The target is a CheY chemotaxis protein or CheY-like receiver (REC) domain from Algoriphagus.

Target sequence: MAIKRILILDDDPISILISKKRLEAEGILNDEIAYESFTDPKEAISFFQNREEENYYDFLLLDINMPEIDGFQFLNRIEPLKPKNLKVFLLSSSISPNHIEIATQYSLIKHQFTKPLDENNLRIFKTHFNME

Starting nanobody, numbered sequentially along the chain: EVQLVESGGGLVQPGGSLRLSCAASGRTYIIGTMGWFRQAPGQEREFVALIDWIDGGTDYSDSAKGRFTISRDNAKNTVYLQMNSLKPEDTGVYFCAAEKNYTGEFDYWGQGTQVTVSS

Here is the predicted structure of the unmutated complex.
């Protein structure tokens, strides 16, 4: 049986820590939930190329604004892998109409959240997280 | 613009049941997540239940689990909250809320419907 895993890709280690602490405070991230984080999109791409996707349900919190490879470019790199058991939740400092429109083109993207994760973001996240 | 209209509130005895409805309408309309919040006098508004409009996933507060069921009817643009085994602590105004454009924020709110659980 596959287990749940939370993944965070964000070039800012402070943003990763904040998101992790919010997930822990809500009881979403705990001893039963696997966890990985990445500050470098290239490392995350390699991770997705090699993951044992039949063993995990992956929930990726993905920063949009990263240098060199932004969040949408990252998705374009992993989409050809035809990933299974993956749901993506975008994070950004602000939500722009252009990003909302672009995000609709990706079936992997479930929601776009503004940093930092708040109570409503986490409740919405749980509607997807609790399905698995 | 989306408009949310709640109905189904009322007075019920402890142990009773009520079914709340929330009808959504609007010209151009995108719903990501919908749900219910409630507020008792002198208290902060609190989360009750959420449902994802597309995938049907749900989440409940601890006080709602096992007693309340959220559901949706996509054809009628309506969300329901079935409330069973009602307690006096469930008394309050129940608000329907909806997410705008999958943004993680509840921008749309109804006017609320009163639920009173009293002997």
């Amino acid at each position: 049986m596959a287990i749940k895993r939370i993944l965070i890709l964000d070039d800012d280690p402070i943003s990763i820590l904040i998101s992790k602490k919010r997930l822990e405070a809500e009881g979403i991230l705990n001893d039963e939930i696997a966890y990985e984080s990445f500050t470098d999109p290239k490392e995350a791409i390699s991770f997705f190329q090699n993951r044992e996707e039949e063993n995990y349900y992956d929930f990726l919190l993905l920063d949009i604004n990263m240098p060199e490879i932004d969040g949408f470019q990252f998705l374009n790199r992993i989409e050809p892998l035809k990933p299974k058991n993956l749901k993506v939740f975008l994070l950004s400092s602000s939500i722009s109409p252009n990003h909302i429109e672009i995000a609709t083109q990706y079936s992997l993207i479930k929601h776009q959240f503004t940093k930092p994760l708040d109570e409503n973001n986490l409740r919405i996240f749980k509607t997807h997280f609790n399905m698995e | 613009e989306v408009q949310l209209v709640e109905s189904g509130g009322g007075l019920v005895q402890p142990g009773g049941s009520l079914r709340l409805s929330c009808a959504a309408s609007g010209r151009t309309y995108i719903i990501g997540t919908m749900g219910w919040f409630r507020q008792a006098p002198g208290q902060e508004r609190e989360f009750v239940a959420l449902i994802d409009w597309i995938d049907g996933g749900t989440d409940y507060s601890d006080s709602a689990k096992g007693r309340f069921t959220i559901s949706r009817d996509n054809a009628k643009n309506t969300v329901y909250l079935q409330m069973n085994s009602l307690k006096p602590e469930d008394t309050g105004v129940y608000f329907c809320a909806a997410e705008k454009n999958y943004t993680g924020e509840f921008d749309y709110w109804g006017q609320g419907t009163q639920v009173t659980v009293s002997s």

All structures and binding effects here come from computational prediction of the complexes and their interfaces, not from measurement.

## Step 1: D55Y, G57T, T58L

With D55Y, G57T and T58L in the nanobody's CDR2, predicted affinity falls sharply, and the starting design remains the current lead. D55 forms a salt bridge with target K110 and rests against target M131, while G57 and T58 only graze the target's C-terminal helix. The variant has no reliable binding pose. Lost charge and added bulk are both plausible causes.

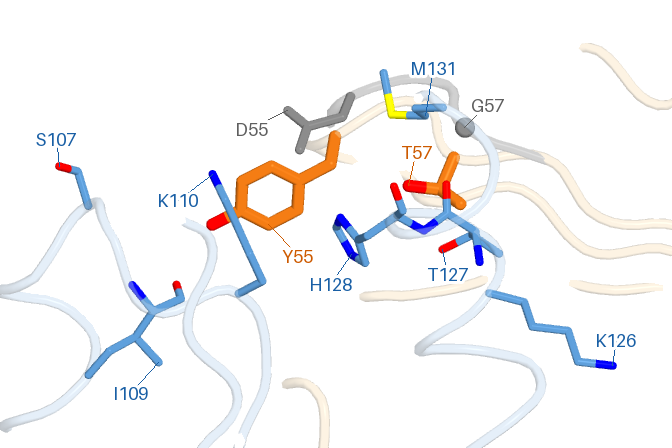
D55Y and G57T overlaid on the earlier pose near target K110, T127, H128 and M131, with old side chains gray, new ones orange and target residues blue. Each close-up shows one of several predicted models, with close polar atoms joined by dashes; the discussion ignores those that don't recur across predictions.

## Step 2: G57S

G57S alone is expected to hurt badly. The glycine merely brushes target T127 and M131, yet with serine the nanobody cannot be placed with confidence. There may be no room for a side chain, or the loop may need a backbone shape that favors glycine.

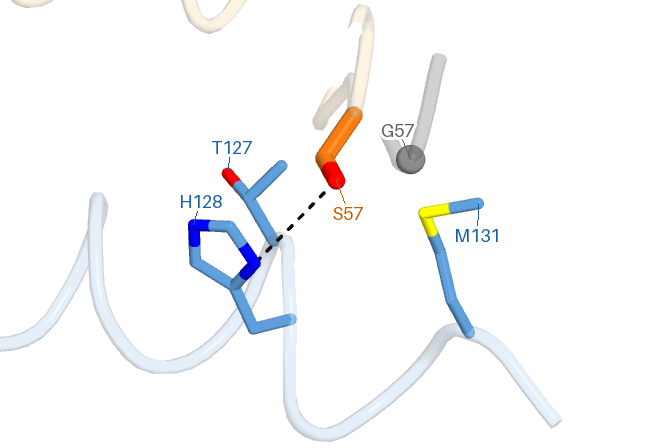
G57S beside target T127, H128 and M131.

## Step 3: D55L

The predicted effect of D55L is strongly negative. Leucine could in principle keep the contact with target M131, but it cannot form the salt bridge to target K110, and no convincing complex emerges. The negative charge appears to matter more here than hydrophobic surface.

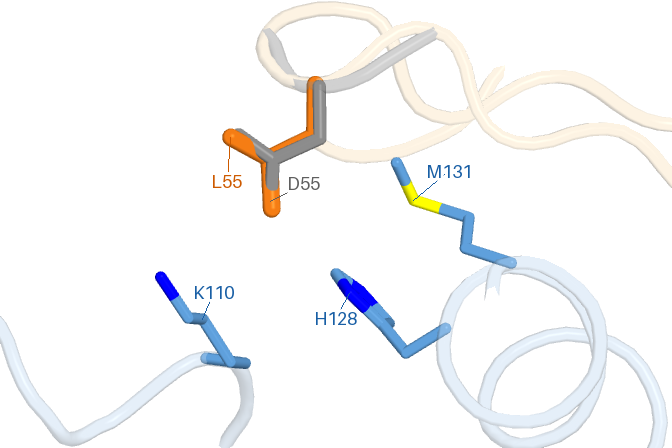
D55L superimposed on the earlier pose, with target K110, H128 and M131.

## Step 4: D52N, T58D, Y102F

Together, D52N, T58D and Y102F are predicted to be harmless but no real gain, and they are not kept. Binder position 52 exchanges its hydrogen bond to target H128 for packing against target T127 and H128, while position 58 stays marginal.

In CDR3, F102 lies against target H111 and keeps the main-chain hydrogen bond to target Q112, as Y102 does, suggesting that the hydroxyl is dispensable. Elsewhere, binder E99 shifts its packing from target I124 to H111, and binder G104 loses its hydrogen bond to target N121.

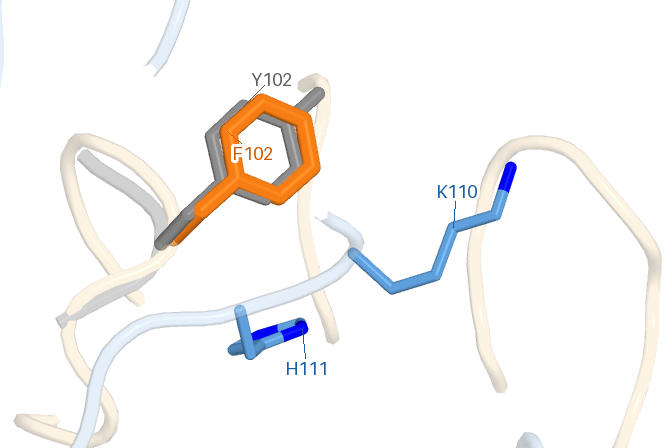
Y102F next to target K110 and H111.

## Step 5: G104L

The modelled interface deteriorates severely with G104L. In the current lead, this CDR3 glycine hydrogen-bonds through its backbone to target N121. Such a close approach probably leaves no space for leucine, which would explain why the variant has no dependable pose.

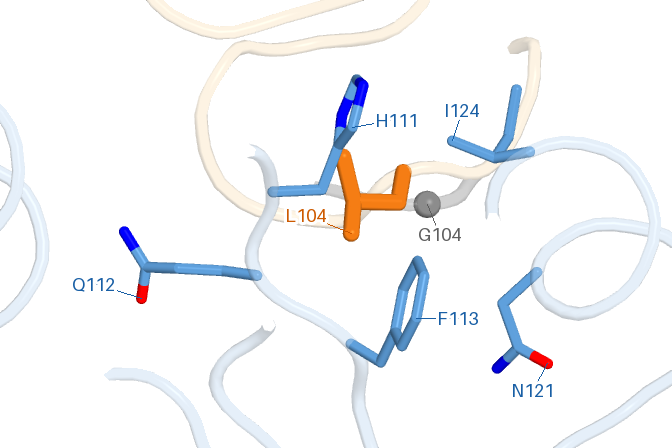
G104L among target H111, Q112, F113, N121 and I124.

## Step 6: D52E, G57S

Pairing D52E with G57S is predicted to be very harmful, leaving the binding mode uncertain. The longer glutamate might disturb the hydrogen bond from binder D52 to target H128. However, G57S is damaging by itself, so this step says little about glutamate at position 52.

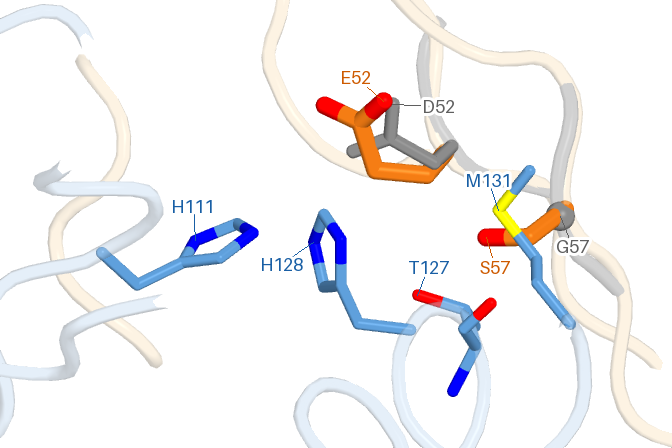
D52E and G57S laid onto the earlier pose near target H111, T127, H128 and M131.

## Step 7: F106Y

Predicted affinity falls steeply with F106Y. The CDR3 phenylalanine sits against target N120 and I124, and adding just a hydroxyl leaves no credible pose. The hydroxyl may crowd the target helix or become buried without a hydrogen-bond partner.

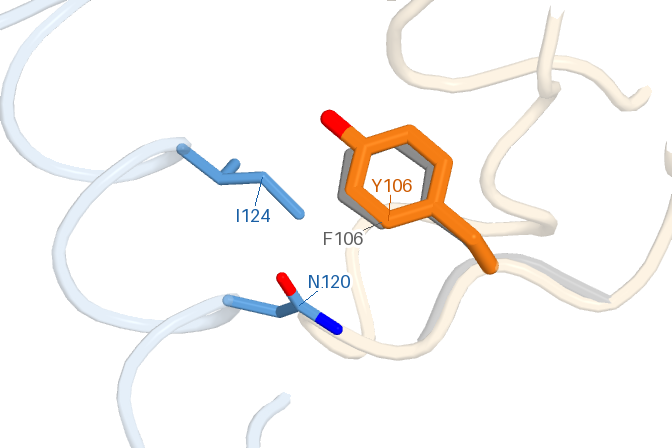
F106Y overlaid on the earlier pose beside target N120 and I124.

## Step 8: L50F, E99Y, T103W

L50F, E99Y and T103W have a large negative predicted effect. In the current lead, L50 contacts target R123 and I124, E99 hydrogen-bonds to target H111 and touches I124, and T103 meets target I95 and I100. The variant cannot be positioned reliably. Aromatic rings may overfill these occupied sites, though no single mutation can be blamed.

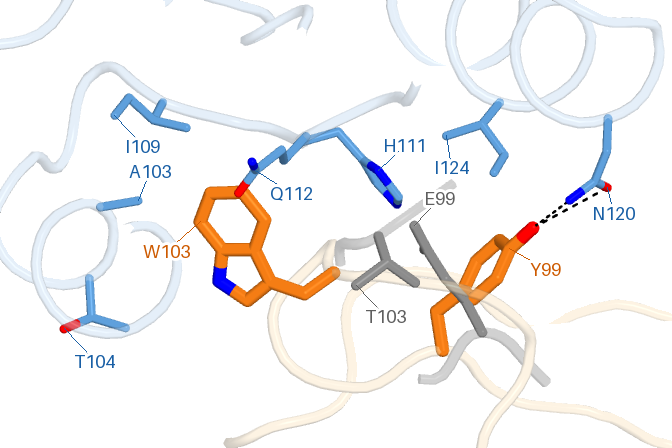
T103W and E99Y with target residues including I109, H111, Q112 and I124.

## Step 9: T33A, F106L

The combination of T33A and F106L is expected to hurt greatly. Binder T33, in CDR1, and F106 both lean on target I124, and F106 also reaches target N120. Shrinking both may leave this patch too thinly covered, but there is no trustworthy pose to confirm it.

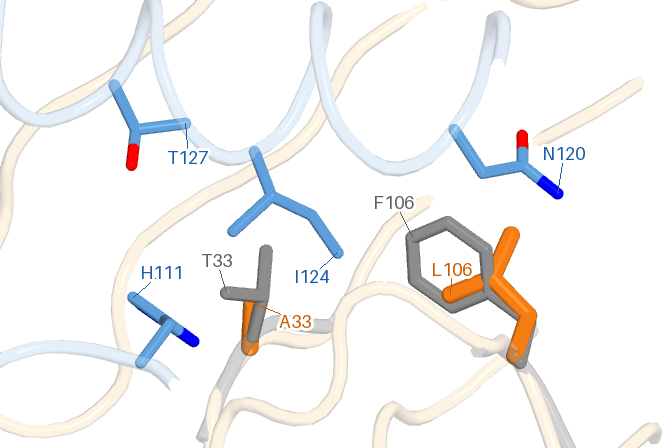
F106L and T33A placed on the earlier pose near target H111, N120, I124 and T127.

## Step 10: T58Y, G104Y, F106Y

With T58Y, G104Y and F106Y, the modelled interface deteriorates drastically and no clear pose remains. F106Y is already harmful alone, and G104Y puts a ring where the binder's backbone approaches target N121. Either could account for the result, so the effect of the peripheral T58Y is unknown.

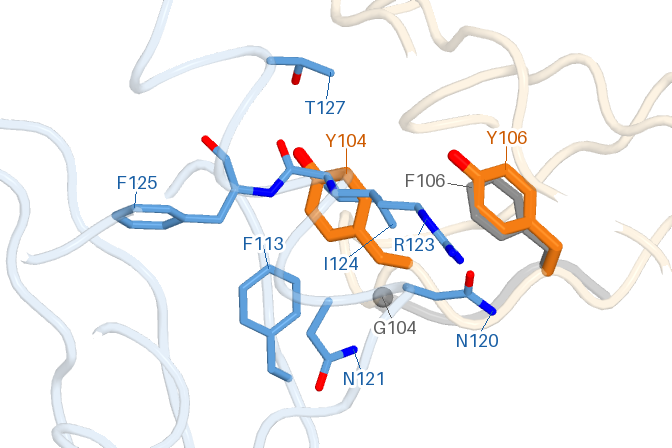
G104Y and F106Y superimposed on the earlier pose around target F113, N120, N121 and I124.

## Step 11: M34I, D55E, F106L

Predicted affinity rises with M34I, D55E and F106L, and this variant becomes the current lead. E55 retains the salt bridge to target K110 and the contact with M131, adding a salt bridge to target K87 and a hydrogen bond to target H128. Glutamate offers the same charge with longer reach, making it the likeliest contributor, although it is not tested alone.

Binder I34, like the methionine it replaces, makes no consistent target contact. L106 still meets target N120 but no longer I124. Binder L50 also loses target I124, and binder T103 loses target I95.

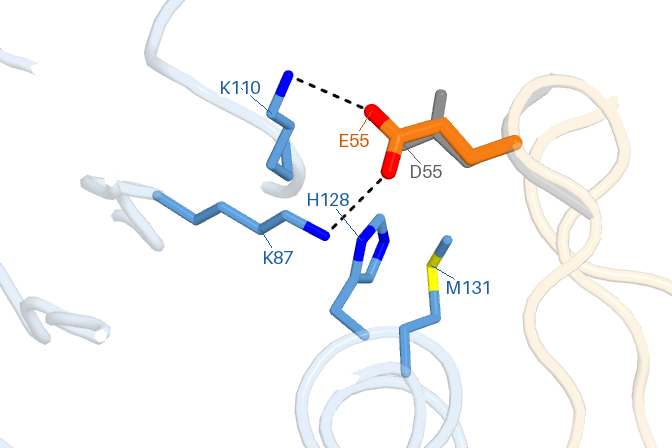
D55E with target K87, K110, H128 and M131.

## Step 12: T33A

T33A is predicted to be helpful and joins the current lead. Alanine still touches target I124, while binder L50 regains that residue and also reaches target T127. The smaller side chain may let the helix settle closer.

The lead now contains both mutations that are so harmful in step 9. The only differences from that variant are M34I and D55E, so the predicted effect of the pair evidently depends on its background.

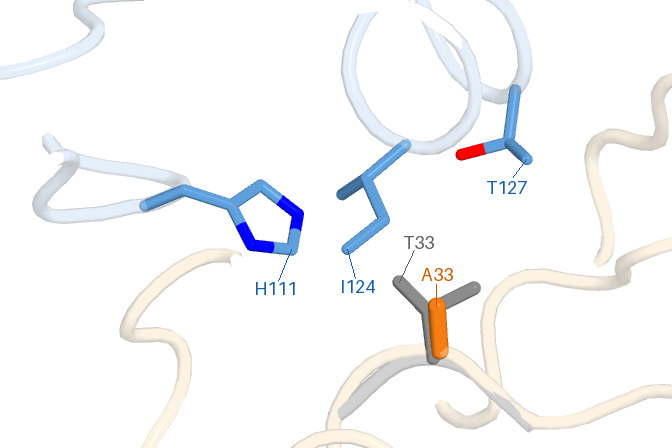
T33A near target H111, I124 and T127.

## Step 13: E55P

E55P is expected to hurt severely, and it yields no well-defined complex. Proline can reproduce neither the salt bridges to target K87 and K110 nor a side-chain hydrogen bond to target H128, and it may distort CDR2. As with leucine and tyrosine, an uncharged residue here accompanies a large predicted loss.

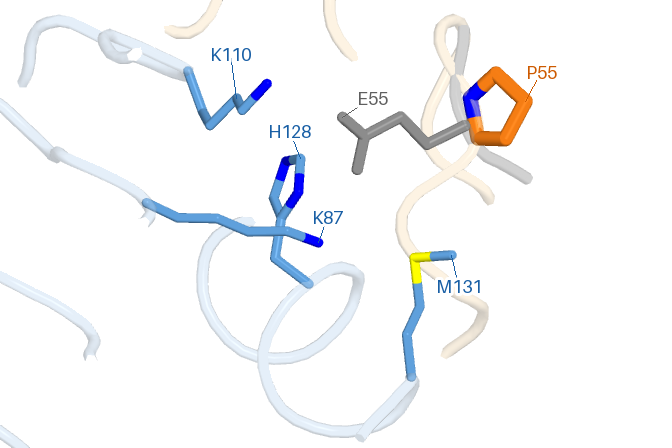
E55P laid onto the earlier pose, with target K87, K110, H128 and M131.

## Step 14: L50F, G57L, T103D

For L50F, G57L and T103D, the predicted effect is heavily negative, and the pose is unresolved. In the current lead, L50 fits against target R123, I124 and T127, G57 skims target T127 and M131, and T103 contacts target I95. Bulk at the first two sites could push the helix away, and aspartate would bring charge to a hydrophobic spot. These effects cannot be separated.

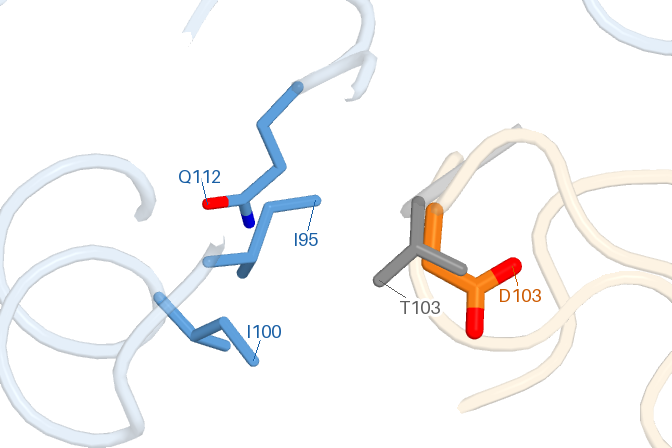
T103D overlaid on the earlier pose beside target I95, I100 and Q112.

## Step 15: I30S, I54T

The modelled interface improves greatly with I30S in CDR1 and I54T in CDR2, and both enter the current lead. Neither position has a persistent target contact before or after. Binder T103 gains packing against target I100, but the contacts hardly explain so large a change. Replacing hydrophobic side chains with small polar ones may act indirectly through loop shape.

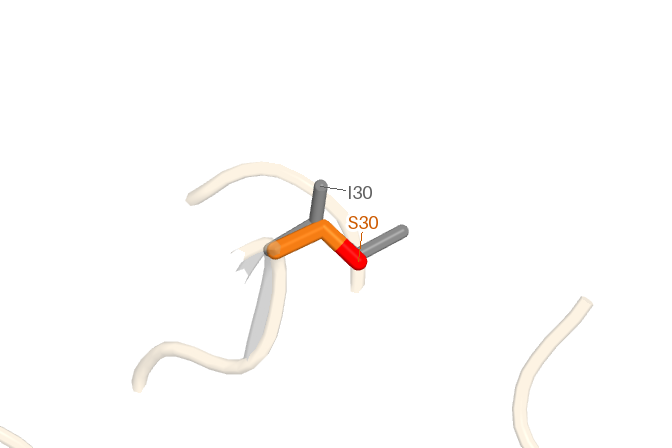
I30S, with no target residue near enough to be drawn.

## Step 16: A33I, T58Q, D59E

A33I, T58Q and D59E are predicted to be highly harmful and are not carried forward. In the current lead, A33 touches target I124 and the T58 backbone hydrogen-bonds to target N130. Binder D59 also hydrogen-bonds to that asparagine and lies against target K126 in a salt bridge.

The variant has no reliable pose. Isoleucine may be too large for position 33, or glutamate may overshoot the partners of D59, but neither idea is tested separately.

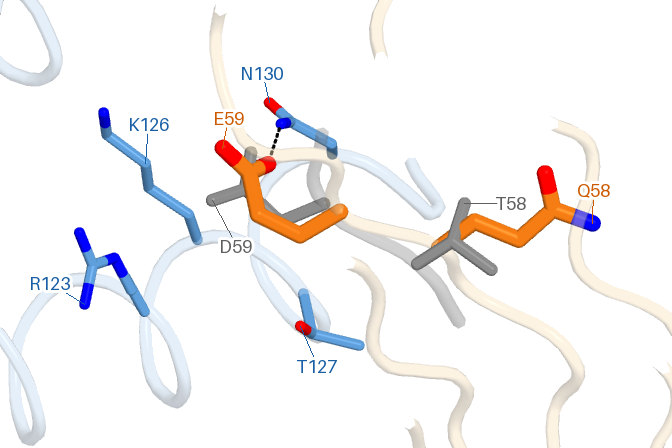
D59E and T58Q near target R123, K126, T127 and N130.

## What the target wants

The best design is the lead from step 15, carrying I30S, T33A, M34I, I54T, D55E and F106L. Its interface is modelled with confidence and is predicted to be far better than the starting one.

Final sequence: EVQLVESGGGLVQPGGSLRLSCAASGRTYSIGAIGWFRQAPGQEREFVALIDWTEGGTDYSDSAKGRFTISRDNAKNTVYLQMNSLKPEDTGVYFCAAEKNYTGELDYWGQGTQVTVSS

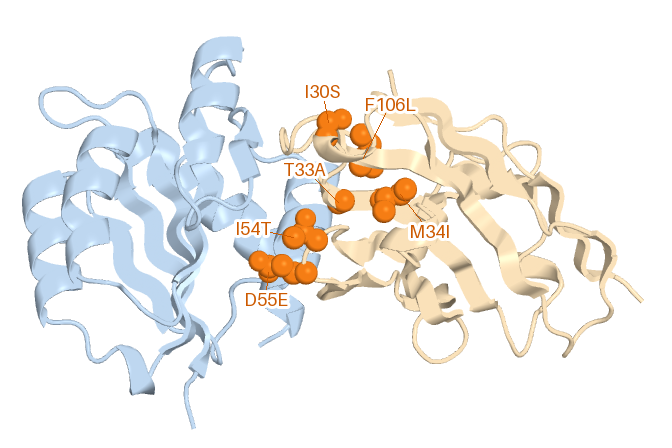
The whole final complex, with the target pale blue, the binder pale orange and side chains that differ from the start as orange spheres.

The predictions favor compact packing on the target's C-terminal helix. Binder A33, L50 and E99 surround target I124, framework F47 meets target R123, and L106 meets target N120. Alanine at 33 with leucine at 106 is favored only in designs that also carry I34 and E55.

Around this core, the models favor acidic binder residues: E55 for target K87 and K110, D59 for target K126 and N130, D52 for target H128, and E99 for target H111. The case for charge is strongest at 55, whereas asparagine at 52 is tolerated in one combination.

In CDR3, either tyrosine or phenylalanine at 102 suits target H111, while N101 and T103 cover the patch formed by target I95 and I100. Backbone hydrogen bonds join binder positions 58, 102 and 104 to target N130, Q112 and N121, respectively. Away from direct contact, small polar residues at binder positions 30 and 54 are favored as a pair.

The predictions argue against removing the binder's charge at 55, replacing G57 or G104, and placing tyrosine at 106. Larger side chains at 33, 50, 59, 99 and 103 also look risky, though that evidence comes only from combined mutations.